# Reworking a minibinder against a bacterial SH3b domain-containing protein

The target was a bacterial SH3b domain-containing protein.

Target sequence: MKKLSLFLITALMFAGIGISSETYAKDIIPVRPNVTQTTTIGMYQVGDDVKIYKEPNEDSQILYRVRWNNDEFFPSEIGFDNFFTVFLPKKNLALVSVTDFNDDWVEIIYNNSTGQTGWIKKDDPYKFMTWINFYNTYGKKYGLVLLKSAPETCKDIKAQTEDLAKTISTMNYPQKINLNVIRGNWALVSVFDLDKTPKTGYVRWRSDNGVRYFFPDIK

Starting binder sequence: MRFRQFVQALDRHSDHPAVARGYARFIEAYQDGRSPSLEEIFAELLAELRASGEPEAVEEFKRVFEES

All structures and binding effects here were computed rather than measured, and may be mistaken.

## Gln31Asn

In the starting binder, Gln31 on helix 2 hydrogen-bonded to the backbone of target Phe128. Shortening it to asparagine improved the modelled interface greatly, and this variant became the parent for further replacements.

Asn31 kept that bond, nestled against target Lys127 and Phe128, and bonded to Lys127 through its own backbone. Binder Arg4 also gained bonds to the backbones of target Thr39 and Thr99. The shorter amide probably let the binder sit more snugly.

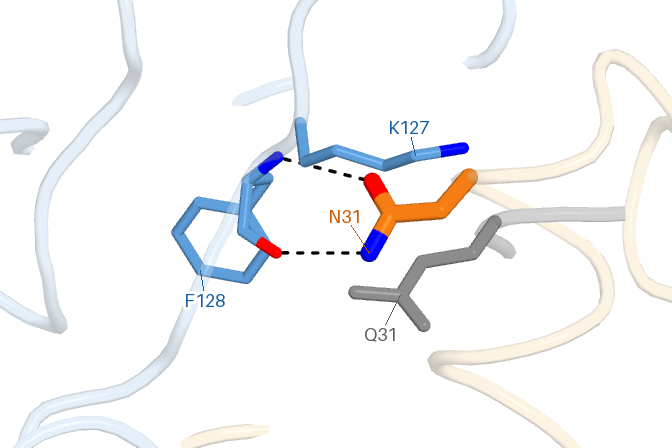
Gln31Asn beside target Lys127 and Phe128, with the old side chain gray, the new one orange and target residues blue. Here and below, any dashes link polar atoms that lie close in one sampled model; the discussion ignores those that don't recur across predictions.

## Asp11Ser/Tyr30Trp

Binder Asp11 touched target Ile132 and formed a salt bridge with Arg206. Binder Tyr30 lay against target Phe101, Asp103, Lys122 and Phe128 and hydrogen-bonded to the Asn102 backbone. Predicted affinity was essentially unchanged, so the parent stayed.

Ser11 offered Arg206 only a hydrogen bond, while Trp30 reached further, to target Tyr44 and Val106. A loss and a gain may have cancelled.

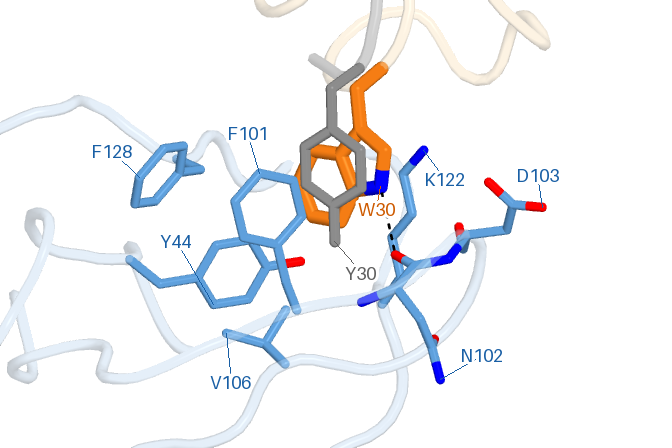
Tyr30Trp among target Tyr44, Phe101, Val106, Lys122 and Phe128.

## Phe3Leu/Val7Pro

On binder helix 1, Phe3 rested on target Phe101 and Asn102, its backbone bonding to Asp100 and Phe101. Binder Val7 touched target Ile41 and Phe101. The modelled interface deteriorated sharply.

No reliable binding position emerged. Proline lacks the backbone NH a helix needs and leucine lacks a flat ring, so either could have been responsible.

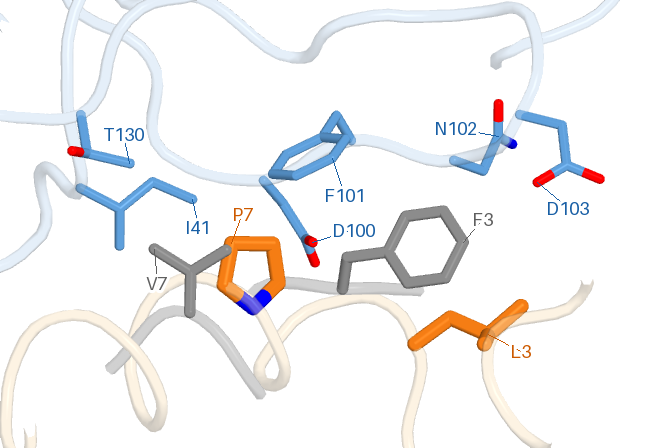
Phe3Leu/Val7Pro laid onto the parent's pose, near target Ile41, Asp100, Phe101 and Asn102.

## Tyr30Asp

This variant swapped only the binder ring lying against target Phe101, Lys122 and Phe128. Predicted affinity was far lower.

Asp30 formed a salt bridge with Lys122 but lost the tyrosine's packing. A charge pair apparently could not substitute for covering this largely hydrophobic patch.

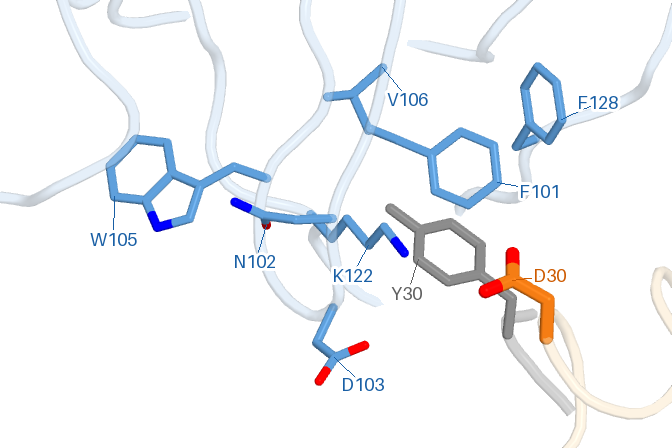
Tyr30Asp with target Phe101, Lys122 and Phe128.

## Ile27Arg/Tyr30Gln

Binder Ile27 leaned on target Phe128 and Thr130, one helical turn from Tyr30 and its contacts with Phe101 and Lys122. Replacing both made the modelled interface deteriorate badly.

The binder's placement became uncertain. Two flexible polar side chains probably suited this surface poorly, though their separate effects were unknown.

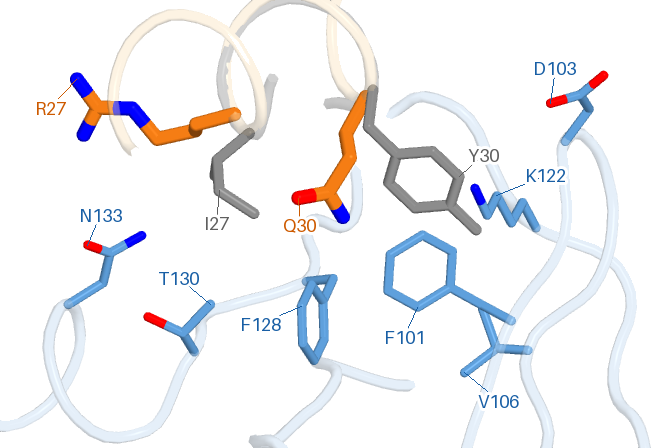
Ile27Arg/Tyr30Gln near target Phe101, Lys122, Phe128 and Thr130.

## Tyr23Phe/Tyr30Gln

Binder Tyr23 touched and hydrogen-bonded to target Thr130, while Tyr30 covered the Phe101 and Phe128 patch. The pair of replacements gave a lower predicted affinity.

Phe23 still touched Thr130 but had no hydroxyl to bond with. Gln30 touched Phe101 and bonded to Lys122, yet both it and binder Asn31 were out of packing contact with Phe128. Either replacement could have contributed.

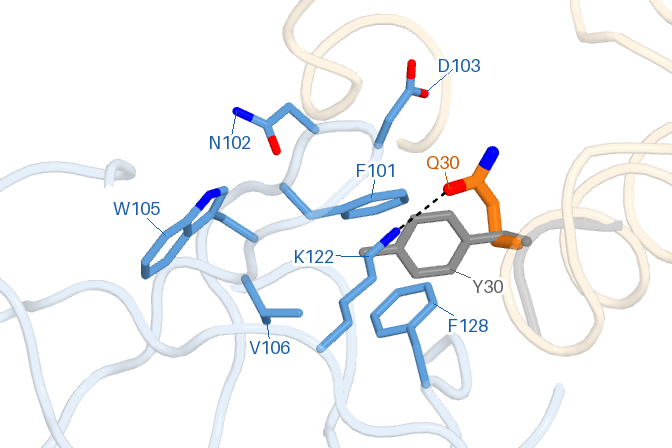
Tyr30Gln with target Phe101, Lys122 and Phe128.

## Arg2His/Val7Ala

Near the binder's N-terminus, Arg2 lay on target Trp119 and formed a salt bridge with Asp100. Binder Val7 touched target Ile41 and Phe101. The modelled interface held about steady, and the parent was retained.

His2 still rested on Trp119 and hydrogen-bonded to Asp100, while Ala7 kept only Phe101. Histidine's flat, polar ring may have stood in for arginine's flat tip.

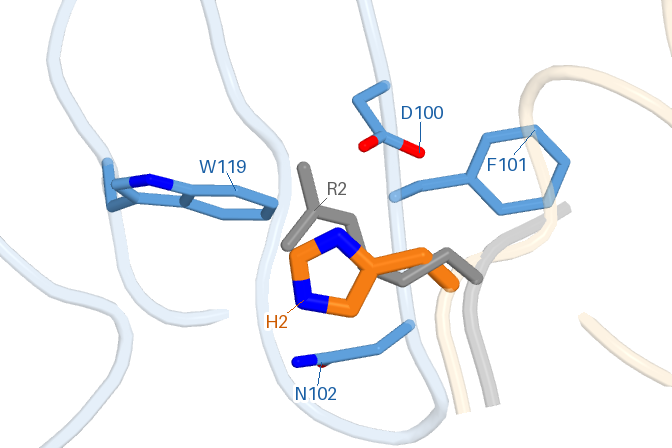
Arg2His beside target Asp100 and Trp119.

## Arg2Asp/Gly33Tyr

Here the binder arginine paired with target Asp100 and Trp119 became an acid, and binder Gly33, a loop residue grazing target Lys122, gained a ring. Predicted affinity came out lower.

Tyr33 pressed against Lys122, but Asp2 put a negative charge next to Asp100, and binder Phe3 lost its backbone bond to target Phe101. Repulsion was a plausible cause, although the loop may also have missed glycine's flexibility.

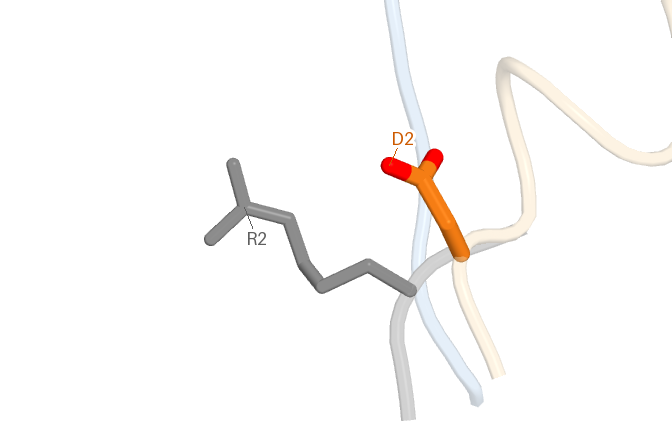
Arg2Asp, with the parent laid onto the new pose and no target residue close enough to draw.

## Met1Gln/Phe3Leu

Binder Met1 only brushed target Phe101, Asn102 and Asp103, whereas Phe3 sat firmly on Phe101 and Asn102. A large drop in predicted affinity followed.

Gln1 merely skimmed target Asp100. Leu3 kept Phe101 but lost Asn102 and the backbone bonds, and binder Arg2 lost its salt bridge and its Trp119 contact. Losing the ring may have unsettled the whole N-terminus, though Gln1 could have shared the blame.

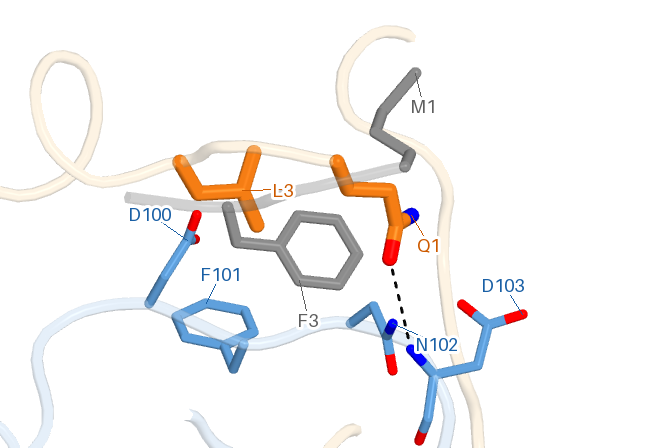
Met1Gln/Phe3Leu near target Asp100, Phe101, Asn102 and Asp103.

## Phe3Leu/Tyr30Phe

Binder Phe3 and Tyr30 both touched target Phe101, and each reached Asn102, by packing and by a hydrogen bond respectively. The modelled interface deteriorated severely.

Leu3 kept its backbone bonds this time but again lost Asn102. Phe30 preserved most of the packing while losing the Asn102 bond and the contact with target Asp103. The grip on this target loop probably weakened from both sides.

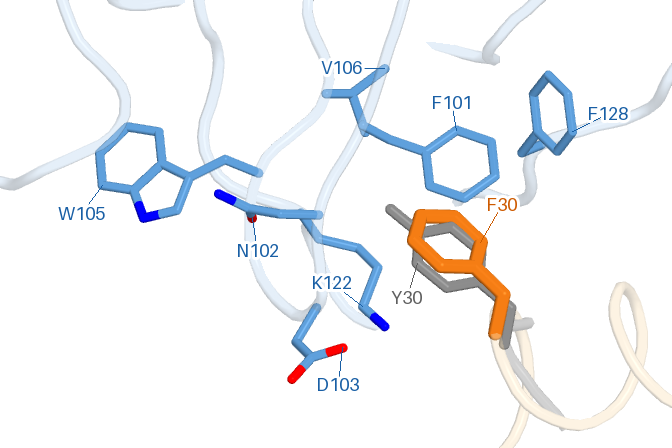
Tyr30Phe with target Phe101, Asn102, Asp103, Lys122 and Phe128.

## Arg2Lys

Lysine preserved the positive charge of binder Arg2, the partner of target Asp100 and Trp119. Predicted affinity was lower.

Lys2 touched both residues but formed no salt bridge, and binder Arg4 lost its bonds to target Thr39 and Thr99. Since histidine had been tolerated alongside Val7Ala, a flat group that bonds to Asp100 seemed to matter more than charge alone.

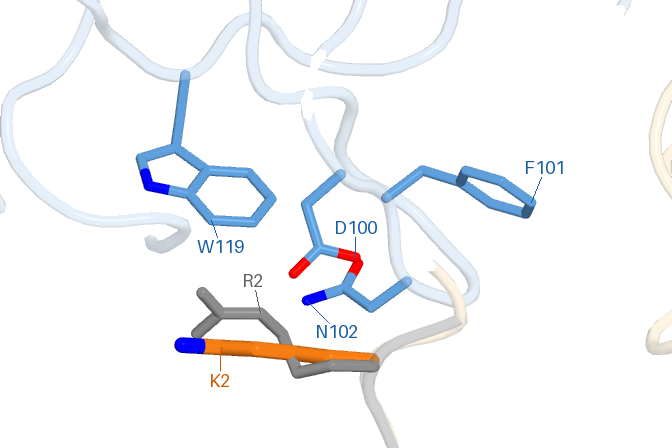
Arg2Lys beside target Asp100 and Trp119.

## Phe3Tyr/Ser52Ala

Binder Phe3 lay on target Phe101 and Asn102, while Ser52 on helix 3 had no lasting target contact. The modelled interface improved, and both replacements joined Asn31 in a new parent.

Tyr3 kept the ring contacts and extended to target Asp103, adding a hydrogen bond there. That was the more visible explanation, but alanine favors helices and might have helped indirectly; neither replacement was tried alone.

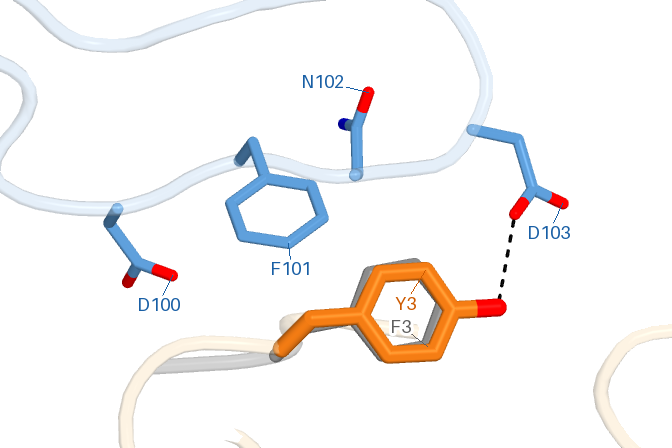
Phe3Tyr with target Asp100, Phe101, Asn102 and Asp103.

## His16Asn

His16 sat in a binder loop with no persistent contact with the target. Predicted affinity hardly moved, and the parent stayed.

Asn16 was equally uninvolved, which likely explained the indifference.

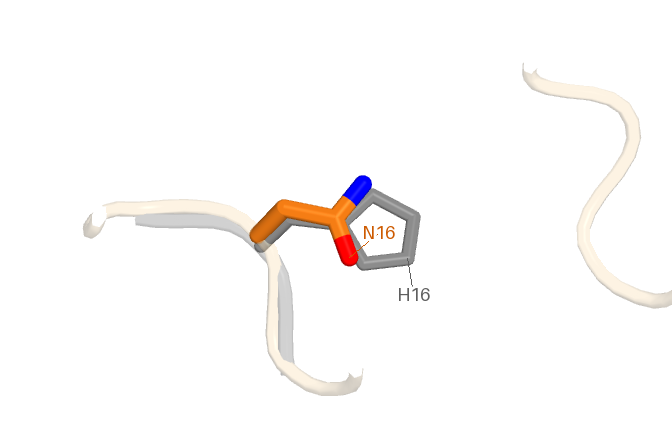
His16Asn, with no target residue near enough to draw.

## Ile27Val/Tyr30Trp

Binder Ile27 touched target Phe128 and Thr130, and Tyr30 occupied the adjoining patch around Phe101. With one trimmed and the other enlarged, the modelled interface was about as good as the parent's, and neither replacement was kept.

Val27 held Phe128 but lost Thr130, while Trp30 again reached target Tyr44 and Val106. The extra packing may have offset the loss.

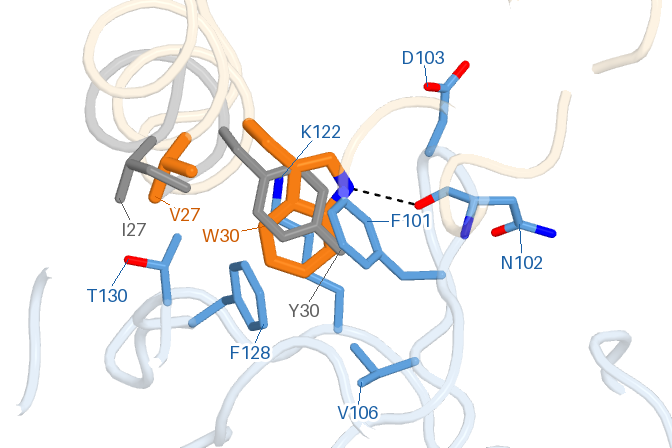
Ile27Val/Tyr30Trp with target Phe101, Val106, Phe128 and Thr130.

## Ser14Ala/Tyr30Trp

Binder loop residue Ser14 made only glancing contact with target Ile132 and Gly184, while Tyr30 was seated against Phe101, Lys122 and Phe128. Predicted affinity stayed level, leaving the parent in place.

Ala14 still grazed Ile132. Trp30 added target Tyr44 and Val106 and bonded to the Asn102 and Asp103 backbones. With so little changed at position 14, tryptophan looked like an equal of tyrosine rather than an upgrade.

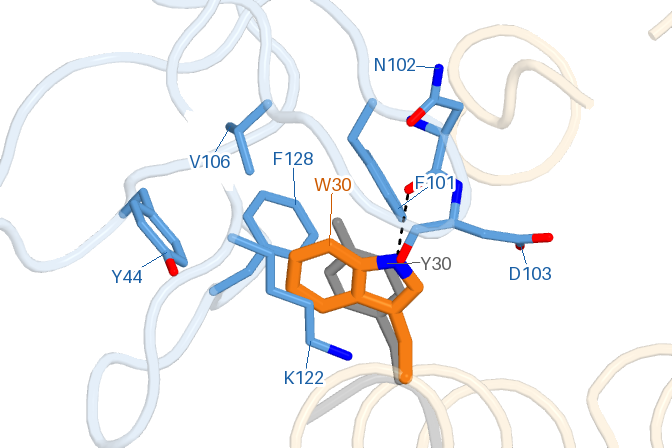
Tyr30Trp among target Tyr44, Phe101, Asn102, Asp103 and Val106.

## Arg2Ile/Tyr3Leu

Binder Arg2 engaged target Asp100 and Trp119, and Tyr3 spanned Phe101, Asn102 and Asp103. Making both aliphatic left predicted affinity much lower.

Ile2 had no lasting target contact. Leu3 touched Phe101 and Asn102 but bonded to neither Phe101 nor Asp103. Nonpolar bulk alone seemed insufficient along this acidic stretch of the target.

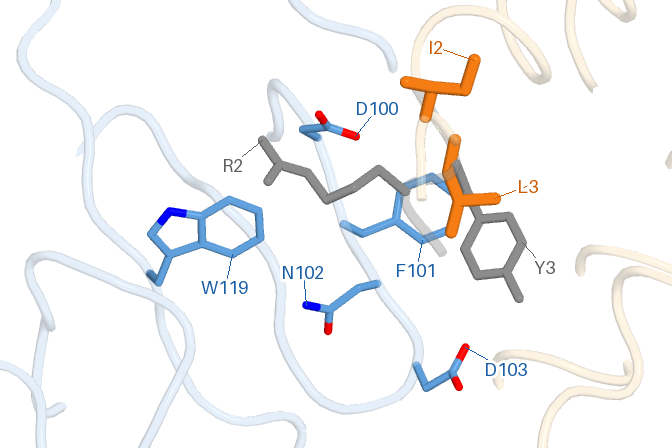
Arg2Ile/Tyr3Leu near target Asp100, Phe101, Asp103 and Trp119.

## Tyr3Thr/Asp15Gln

Binder Tyr3 covered target Phe101 through Asp103, and loop residue Asp15 rested against target Arg183. The modelled interface deteriorated drastically.

Thr3 hydrogen-bonded to Asp100 and Phe101 but supplied none of the ring's packing, and binder Arg2 left target Trp119. Gln15 only skimmed Arg183 and Gly184. The result fitted a need for a ring at position 3, although losing the charge near Arg183 may also have counted.

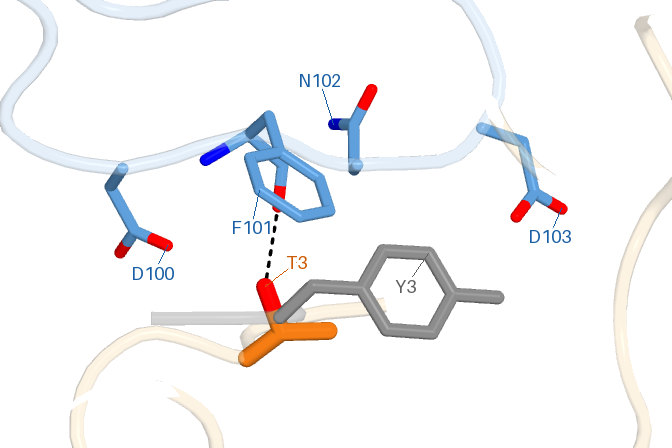
Tyr3Thr with target Asp100, Phe101, Asn102 and Asp103.

## Asp11Ser/Tyr30Trp with Tyr3 and Ala52

This pair was now applied to the newer parent, where binder Asp11 still paired with target Arg206 and Tyr30 still covered Phe101 and Phe128. Predicted affinity was lower.

Trp30 packed much as before but lacked the bond to the target Asp103 backbone, and Ser11 only brushed Arg206, without its earlier hydrogen bond. These losses may have tipped the balance, though the contacts did not reveal why the parent mattered.

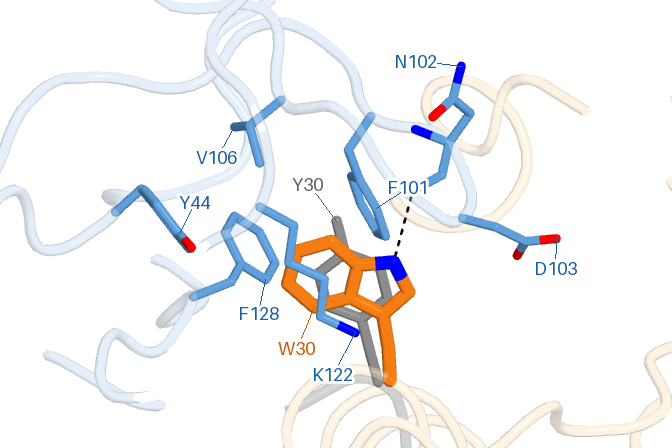
Tyr30Trp with target Tyr44, Phe101, Val106, Lys122 and Phe128.

## What the target wants from a binder

The best design carried Phe3Tyr/Gln31Asn/Ser52Ala, with a confidently modelled interface and a predicted affinity far above that of the start.

Final binder sequence: MRYRQFVQALDRHSDHPAVARGYARFIEAYNDGRSPSLEEIFAELLAELRAAGEPEAVEEFKRVFEES

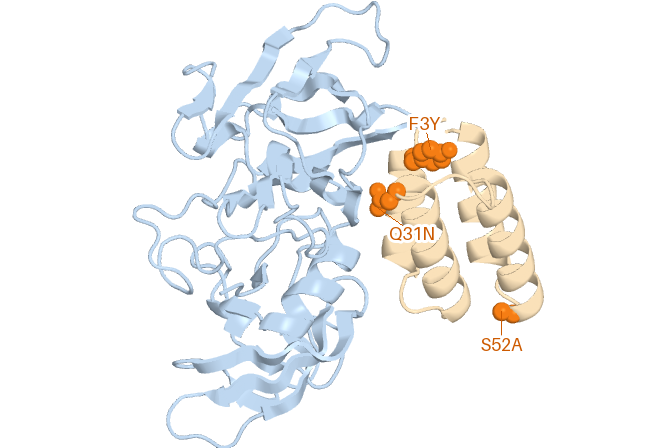
The final complex, with the target pale blue, the binder pale orange and the side chains that differ from the start as orange spheres.

The predictions favored aromatic rings at binder positions 3 and 30, both against target Phe101. Position 3 did best as tyrosine, which also reached target Asp103, in a design that included Ala52. Position 30 suited tyrosine or tryptophan, covering target Lys122 and Phe128 and bonding to the Asn102 backbone. Next to it, the short amide of binder Asn31 against target Lys127 and Phe128 gave the clearest single gain.

Binder position 2 favored a flat hydrogen-bond donor, arginine or histidine, against target Asp100 and Trp119. The favored design also kept small hydrophobic side chains at binder positions 7 and 27, Tyr23 bonded to target Thr130, Asp11 paired with target Arg206, and Asp15 beside target Arg183. Binder Arg4 and Phe26 completed the contact surface but were never varied.

The predictions argued against aspartate at position 30 and lysine at position 2, each tested alone. On the weaker evidence of paired replacements, they also disfavored leucine or threonine at position 3, aspartate or isoleucine at 2, proline at 7, arginine at 27 and glutamine at 30.